User: The target is a helix-turn-helix protein from Phyllobacteriaceae: MAKGRLSADMRDVERPSHRAEAGRWLRQKREAAGLTQRELAEKVGVLYYTYISQVELGQGKIIPERWPAWAEALDVHPRIFSMKMLQSYEPFAYKMIFGDDELQ

The starting binder is a nanobody: QWQLVESGGGLVQAGGSLRLSCTASGFTDIPDLMGWYRQTAGNEREWVAFINIGGNTLYADSVEGRFTISRDNAKNTVYLQMNSLKPEDTAVYYCAAFYVDRERLLFSMYWGQGTPVTVSS

Predicted complex (target, then binder):
């Protein structure tokens, strides 16, 4: 695709397929770690397991300051986790930081 | 300690121009990415423009061709030149900075306080 394909979603809403894909990835990691949604909620310090469900369905986001706790709970390397989350939630920022040879 | 301070907002007629500034202070390193978001009441913040450490830029479709982001590294300041302004550009504009803590492998995002822009028809 052309470098200038810099279009934000015209509706200014993050596309559901990106969040849904991240949600499926997160669910896969949770299941691989042998955790229920309630157990994961406990490990990452959120009050309601329904937040876990919403994130896994692509209906919620994990804020960056929580990423280290989730990476630890899911046994995922922090860098891999953070890059996946950034790519999913902030794709234009991800592209500008990592997606070009102008990045170090 | 960390601060991003926006300025330059105000009231302007449709077709007019404004230049926003965002100065970063209290930071020990240059951010990996800086940019602008905007927000209207009742809506999520929407991305407007980014400039990375290498000087490359990226714009939302709704502003491309009308807005220009630039950077003065000596002053640790990022600018948004907004031309051909339209009533739909009315929003609170927020500066954002992204940091990658390479030692801890952590990502941080910081926001300014916002500067309101009103474009009257």
């Amino acid at each position: 695709m052309a470098k200038g394909r810099l279009s934000a979603d015209m509706r200014d809403v993050e596309r559901p397929s990106h969040r849904a894909e991240a949600g499926r990835w997160l669910r896969q990691k949770r299941e691989a770690a042998g955790l229920t949604q309630r157990e994961l909620a406990e490990k990452v310090g959120v009050l309601y397991y329904t937040y876990i469900s919403q994130v896994e369905l692509g209906q919620g986001k994990i804020i960056p300051e929580r990423w280290p706790a989730w990476a630890e709970a899911l046994d995922v390397h922090p860098r891999i986790f953070s890059m996946k989350m950034l790519q999913s939630y902030e794709p234009f920022a991800y592209k500008m930081i990592f997606g070009d040879d102008e990045l170090q | 300690q960390w601060q991003l301070v926006e300025s330059g907002g105000g009231l302007v007629q449709a077709g007019g121009s404004l230049r926003l500034s965002c100065t970063a202070s209290g930071f020990t390193d240059i951010p990996d990415l800086m940019g602008w978001y905007r927000q209207t009441a009742g809506n999520e913040r929407e991305w407007v423009a980014f400039i990375n450490i290498g000087g490359n830029t990226l714009y939302a479709d709704s502003v491309e061709g009308r807005f220009t982001i630039s950077r003065d590294n000596a002053k640790n300041t990022v600018y948004l030149q907004m031309n051909s302004l339209k009533p739909e550009d009315t929003a609170v504009y927020y500066c954002a900075a992204f940091y990658v803590d390479r030692e801890r492998l952590l990502f941080s995002m910081y926001w300014g306080q916002g500067t309101p822009v009103t474009v009257s028809s």

Every structure and outcome here is a computational prediction, unconfirmed by experiment.

Numbering each chain sequentially, what does mutating the binder's leucine 105 to tryptophan do?

Model: It is expected to enhance affinity greatly. At this CDR3 position, leucine rests only on target Arg79. Tryptophan also reaches target Pro78 and Phe98 and makes a backbone hydrogen bond to Ser82, so its broad ring probably covers surface that leucine leaves bare. This variant becomes the current lead.

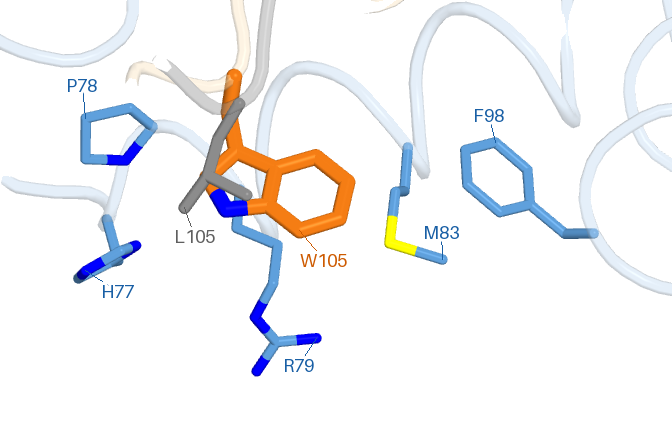
Binder leucine 105 (gray) to tryptophan (orange), with target Pro78, Arg79 and Phe98 (blue). Each close-up shows one of several predicted models, with close polar atoms joined by dashes; only those that persist from model to model count as bonds in the text.

User: What about aspartate 29 to phenylalanine with phenylalanine 98 to tryptophan?

Model: The pair is predicted to improve binding, and both mutations join the current lead. In CDR3, binder Trp98 keeps phenylalanine's contacts with target Leu86, Ala93 and Ile97 and adds Pro64, Trp67 and Glu90. Position 29 in CDR1 has no consistent contact either way, so the larger ring at 98 is the likelier cause, though it is not tested alone.

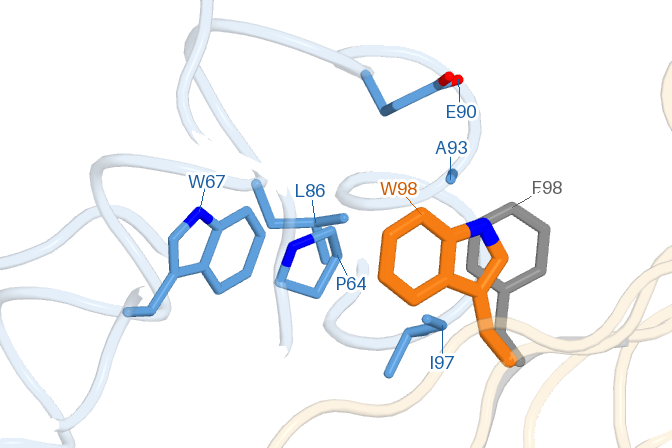
Phenylalanine 98 to tryptophan, among target Pro64, Trp67, Leu86 and Glu90.

User: And asparagine 52 to tryptophan, tryptophan 105 to valine and phenylalanine 107 to leucine?

Model: This variant scores far below the current lead and cannot be placed reliably on the target. In the lead, binder Asn52 in CDR2 hydrogen-bonds to the backbone of target Met96, and binder Phe107 in CDR3 nestles among target Trp67, Ser82, Met83, Leu86 and Phe98. Altering both while shrinking Trp105 may disturb too much at once.

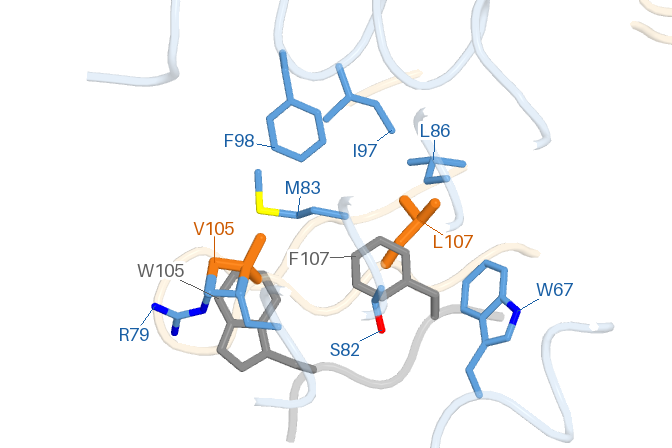
Phenylalanine 107 to leucine and tryptophan 105 to valine, near target Trp67, Arg79 and Phe98.

User: How does asparagine 52 to leucine fare with phenylalanine 107 to isoleucine?

Model: It is expected to be a weaker binder. Binder Leu52 still touches target Met96, but its side chain cannot form the hydrogen bond, and binder Ile107 falls short of target Met83. Either loss could matter.

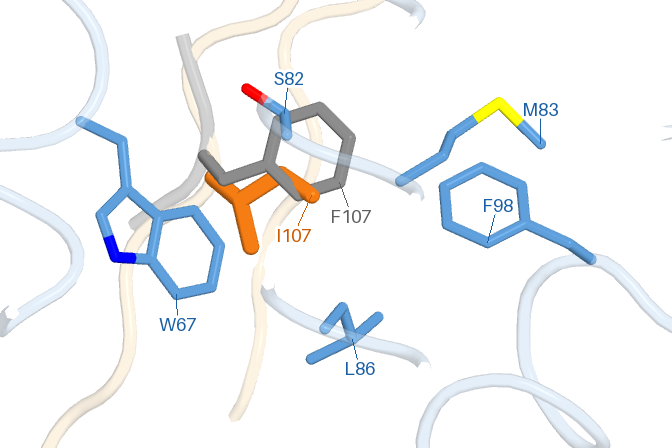
Phenylalanine 107 to isoleucine, beside target Trp67, Met83 and Leu86.

User: What happens with phenylalanine 50 to valine and tryptophan 105 to glutamine?

Model: They are predicted to impair binding severely. Binder Val50 in CDR2 keeps target Phe92 and Met96 but loses Ala93, binder Gln105 holds only target Arg79, and the nanobody shifts. Removing two aromatic rings probably leaves hydrophobic surface poorly covered.

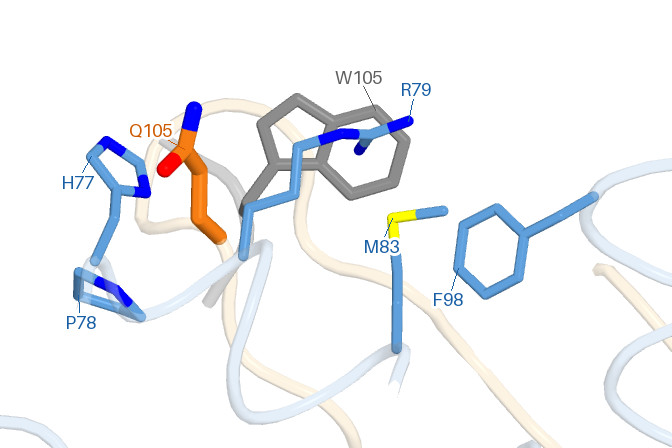
Tryptophan 105 to glutamine, with target Pro78, Arg79 and Phe98.

User: How about leucine 58 to serine, tryptophan 105 to glutamine and leucine 106 to aspartate?

Model: These are expected to reduce affinity sharply, and no dependable complex emerges. In the current lead, binder Leu58 in CDR2 lies against target Phe92 and Met96, and binder Leu106 in CDR3 against target Pro68. All three replacements are polar, which presumably suits these largely nonpolar patches badly.

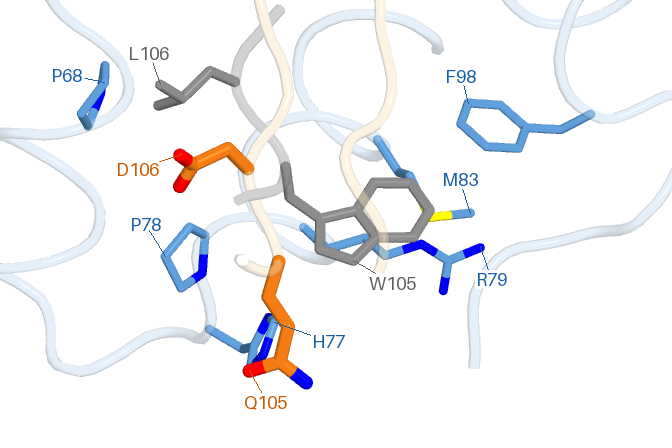
Tryptophan 105 to glutamine and leucine 106 to aspartate, near target Pro68, Pro78 and Arg79.

User: And threonine 57 to glutamate with tyrosine 59 to histidine?

Model: This CDR2 pair is predicted to be harmless but no real help, so it is not kept. Binder Glu57 forms backbone hydrogen bonds with target Gly4 and Leu6 and a salt bridge with target Arg5, which binder His59 also touches. The old residues hardly engage the target, so the contacts do not explain the unchanged result.

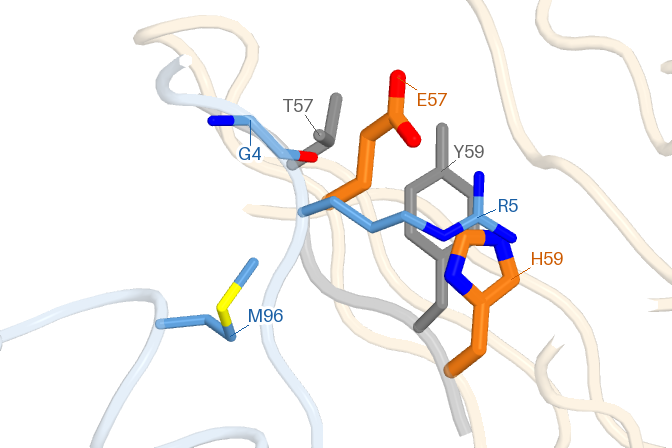
Threonine 57 to glutamate and tyrosine 59 to histidine, beside target Gly4 and Arg5.

User: What do phenylalanine 50 to arginine and arginine 104 to threonine do?

Model: The variant is expected to be a much weaker binder, with an uncertain placement. In the current lead, binder Arg104 in CDR3 only grazes target Pro78, whereas binder Phe50 sits on target Phe92, Ala93 and Met96. A charge on that hydrophobic patch is the more plausible problem.

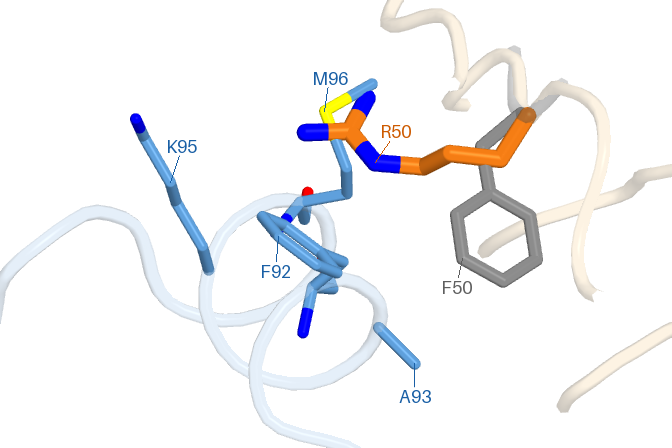
Phenylalanine 50 to arginine, overlaid on the current lead's pose, with target Phe92, Ala93 and Met96.

User: What about asparagine 56 to leucine and valine 100 to methionine?

Model: Together they score far below the current lead. Binder Leu56 in CDR2 meets target Met96 more fully, and binder Met100 in CDR3 touches target Phe98 as valine does. Elsewhere, binder Asp32 loses target Ile97 and binder Phe107 loses target Met83, but such modest changes hardly account for so large a drop.

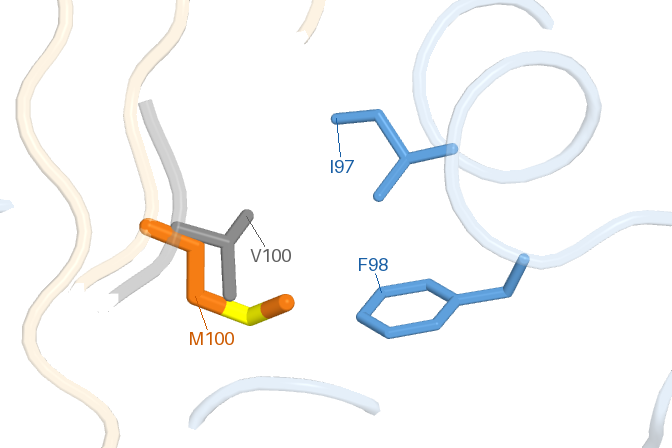
Valine 100 to methionine, next to target Ile97 and Phe98.

User: And leucine 33 to arginine, valine 100 to alanine and arginine 102 to phenylalanine?

Model: The set is predicted to be very harmful, leaving no trustworthy arrangement to inspect. In the current lead, binder Leu33 in CDR1 presses on target Ala93, Met96 and Ile97, probably a poor home for a charge. Binder Ala100 may also offer target Phe98 less to rest on, while the replaced Arg102 in CDR3 is peripheral.

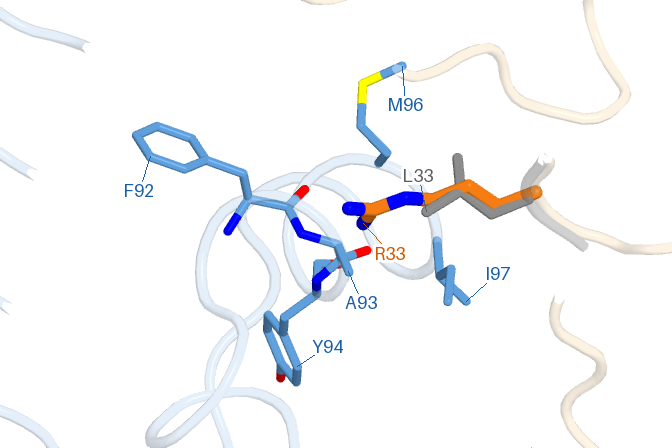
Leucine 33 to arginine, overlaid on the current lead's pose, with target Ala93, Met96 and Ile97.

User: How do asparagine 56 to valine and phenylalanine 107 to lysine fare?

Model: They are expected to reduce affinity greatly, and the binding geometry is unresolved. Binder Asn56 only skims target Met96 in the current lead, so suspicion falls on Lys107, which would bring a charge close to target Trp67, Leu86 and Phe98.

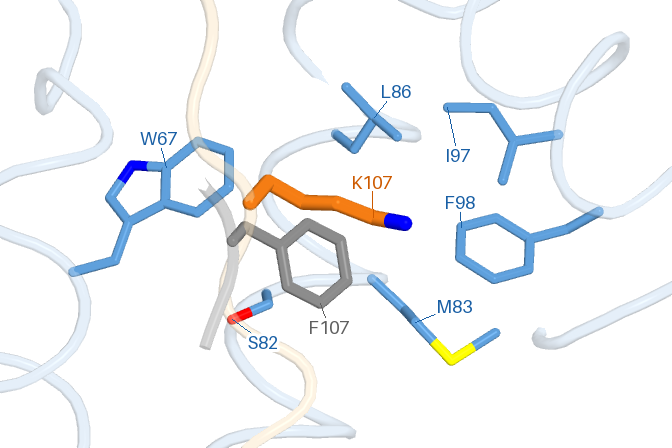
Phenylalanine 107 to lysine, among target Trp67, Leu86 and Phe98.

User: What about tryptophan 105 to phenylalanine with phenylalanine 107 to isoleucine?

Model: This scores below the current lead. Binder Phe105 retains only target Arg79, and binder Ile107 gives up target Met83 and Phe98. Both remain hydrophobic, but neither now reaches target Phe98, which suggests that size matters too.

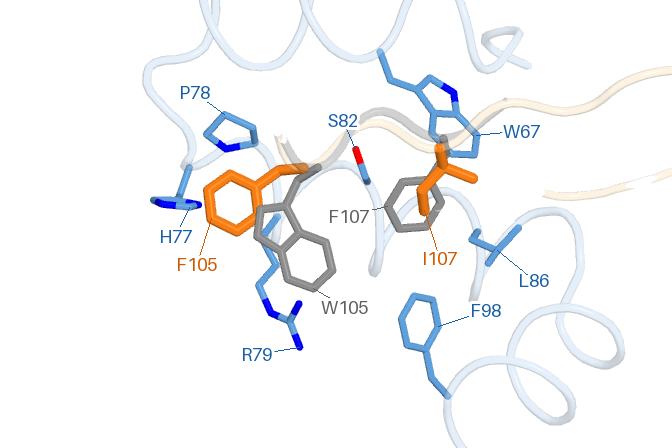
Tryptophan 105 to phenylalanine and phenylalanine 107 to isoleucine, near target Trp67, Arg79 and Phe98.

User: And asparagine 56 to isoleucine, tryptophan 98 to phenylalanine and arginine 102 to methionine?

Model: The combination is predicted to impair binding. Binder Phe98 keeps target Ala93 and Ile97 but loses Pro64, Trp67, Leu86 and Glu90. Binder Ile56 stays marginal, and binder Met102 settles against target Phe98. The result fits a preference for tryptophan at 98 without isolating it.

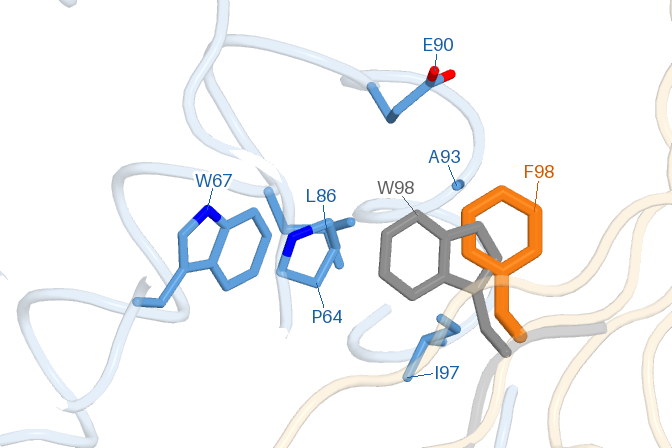
Tryptophan 98 to phenylalanine, with target Pro64, Trp67, Ala93 and Ile97.

User: What does leucine 58 to tryptophan do alongside phenylalanine 107 to isoleucine?

Model: A weaker binder is expected. Binder Trp58 loses target Phe92, and binder Ile107 loses target Met83 and Phe98. The nanobody moves, perhaps to accommodate the bulkier ring, breaking the hydrogen bond from its Tyr37 to target Glu90 and the salt bridge from its Glu44 to target Arg19.

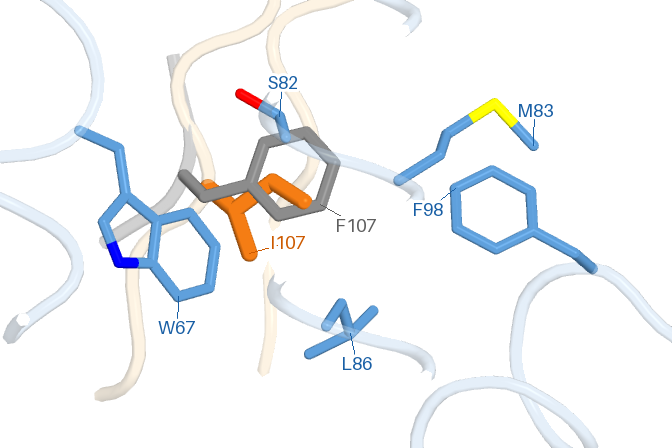
Phenylalanine 107 to isoleucine, among target Trp67, Met83 and Phe98.

User: How about phenylalanine 50 to tyrosine and tryptophan 105 to methionine?

Model: They are predicted to be very harmful. Binder Tyr50 keeps phenylalanine's partners, while binder Met105 loses target Pro78 and Phe98. The missing ring is a likely cause, although tyrosine's hydroxyl could also be costly on a nonpolar patch.

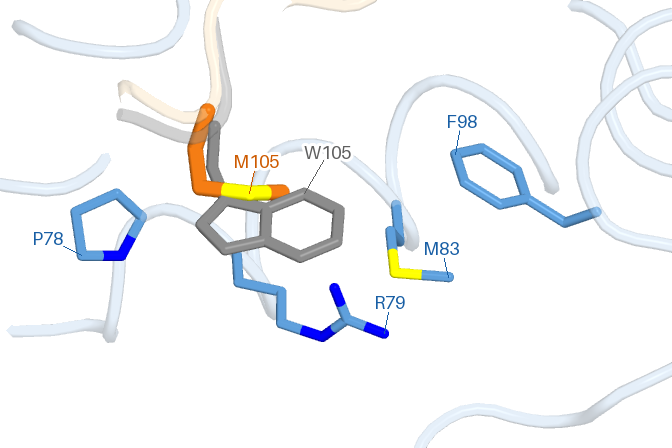
Tryptophan 105 to methionine, beside target Pro78, Arg79 and Phe98.

User: And tryptophan 105 to phenylalanine alone?

Model: That mutation is expected to reduce affinity. Binder Phe105 still meets target Pro78 and Arg79 and makes a backbone hydrogen bond to Ser82, but it misses target Phe98. Binder Phe107 also loses target Met83. An aromatic ring alone seems insufficient, probably because this site rewards tryptophan's reach.

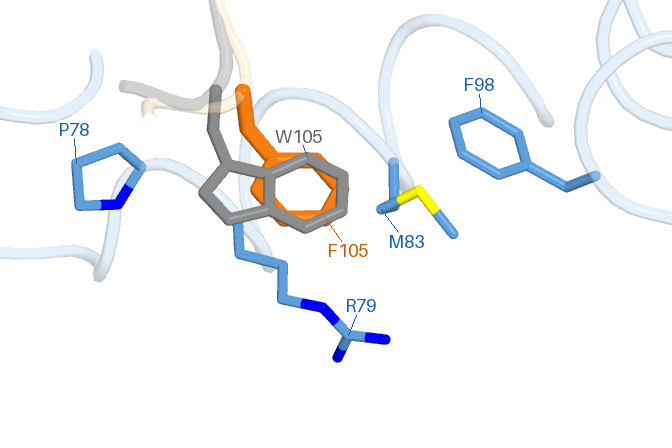
Tryptophan 105 to phenylalanine, with target Pro78, Arg79, Met83 and Phe98.

User: What about tyrosine 59 to histidine, phenylalanine 107 to isoleucine and methionine 109 to leucine?

Model: This variant is expected to be a stronger binder and becomes the current lead. The nanobody shifts, and its His59 hydrogen-bonds to and leans on target Arg5, where tyrosine has no stable contact. Binder Ile107 releases target Met83 and Phe98, but binder Trp105 picks up Met83. In CDR3, binder Leu109 just brushes target Pro64.

No single mutation earns the credit: His59 appears earlier in a neutral variant and Ile107 in lower-scoring ones. The combination may suit the shifted fit.

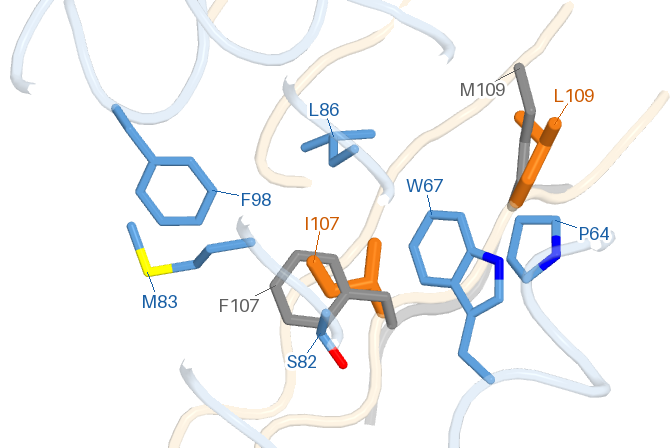
Phenylalanine 107 to isoleucine and methionine 109 to leucine, near target Pro64, Trp67 and Leu86.

User: How do tryptophan 98 to methionine and leucine 109 to arginine compare?

Model: They score below the new lead. Binder Met98 keeps target Leu86 and Ile97 but loses Pro64, Glu90 and Ala93. Binder Arg109 gains a salt bridge to target Glu90, which apparently does not make up for the lost packing.

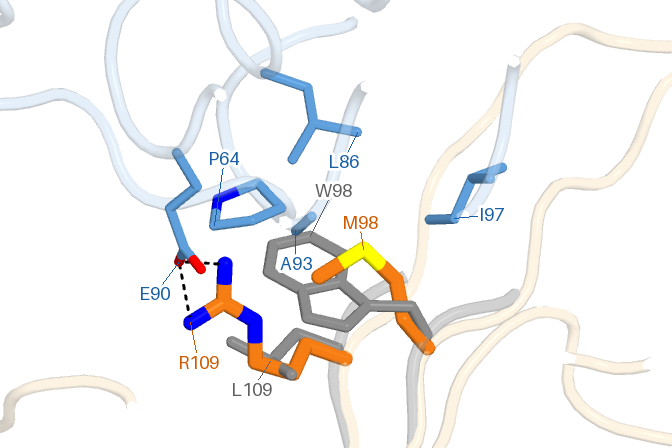
Tryptophan 98 to methionine and leucine 109 to arginine, with target Pro64, Leu86 and Glu90.

User: And asparagine 56 to aspartate with threonine 57 to isoleucine?

Model: Predicted binding is about the same, so the current lead stands. Binder Asn56 and Thr57 hydrogen-bond to the backbone of target Gly4 and Leu6 respectively, while their replacements make only glancing contact. Those bonds seem to contribute little.

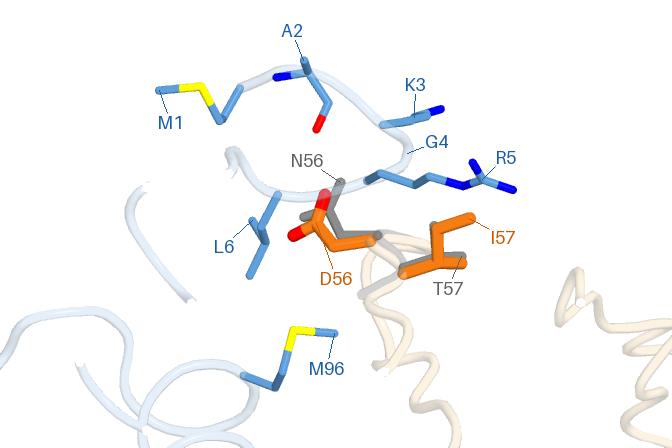
Asparagine 56 to aspartate and threonine 57 to isoleucine, beside target Gly4, Arg5 and Leu6.

User: Which design ranks highest overall?

Model: The current lead, which scores far above the start and carries Phe29, His59, Trp98, Trp105, Ile107 and Leu109: QWQLVESGGGLVQAGGSLRLSCTASGFTFIPDLMGWYRQTAGNEREWVAFINIGGNTLHADSVEGRFTISRDNAKNTVYLQMNSLKPEDTAVYYCAAWYVDRERWLISLYWGQGTPVTVSS

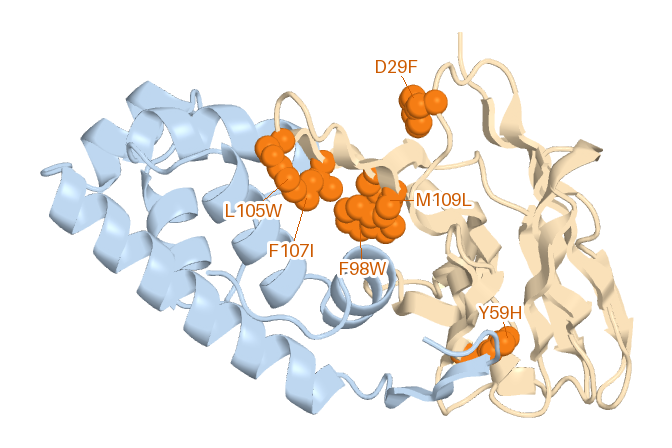
The final complex, with the target pale blue, the binder pale orange and side chains that differ from the start as orange spheres.

User: What does this target want from a binder?

Model: The predictions favor broad hydrophobic coverage of its helices. The clearest preference is tryptophan at binder position 105, spanning target Pro78, Arg79, Met83 and Phe98. Tryptophan also looks best at binder position 98, over target Pro64, Leu86, Glu90, Ala93 and Ile97, though that evidence comes from combined mutations. Binder position 107 suits phenylalanine or, in some combinations, isoleucine against target Trp67 and Leu86.

They also favor keeping binder Leu33, Phe50 and Leu58 on the patch formed by target Phe92, Ala93, Met96 and Ile97, with hydrogen bonds from binder Asn52 and Tyr37 to target Met96 and Glu90. Extra polar contacts near the target's N-terminus bring no consistent gain. The changes to avoid are shrinking either tryptophan and putting charges at binder positions 33, 50, 106 or 107, since every variant that does so is predicted to bind more weakly.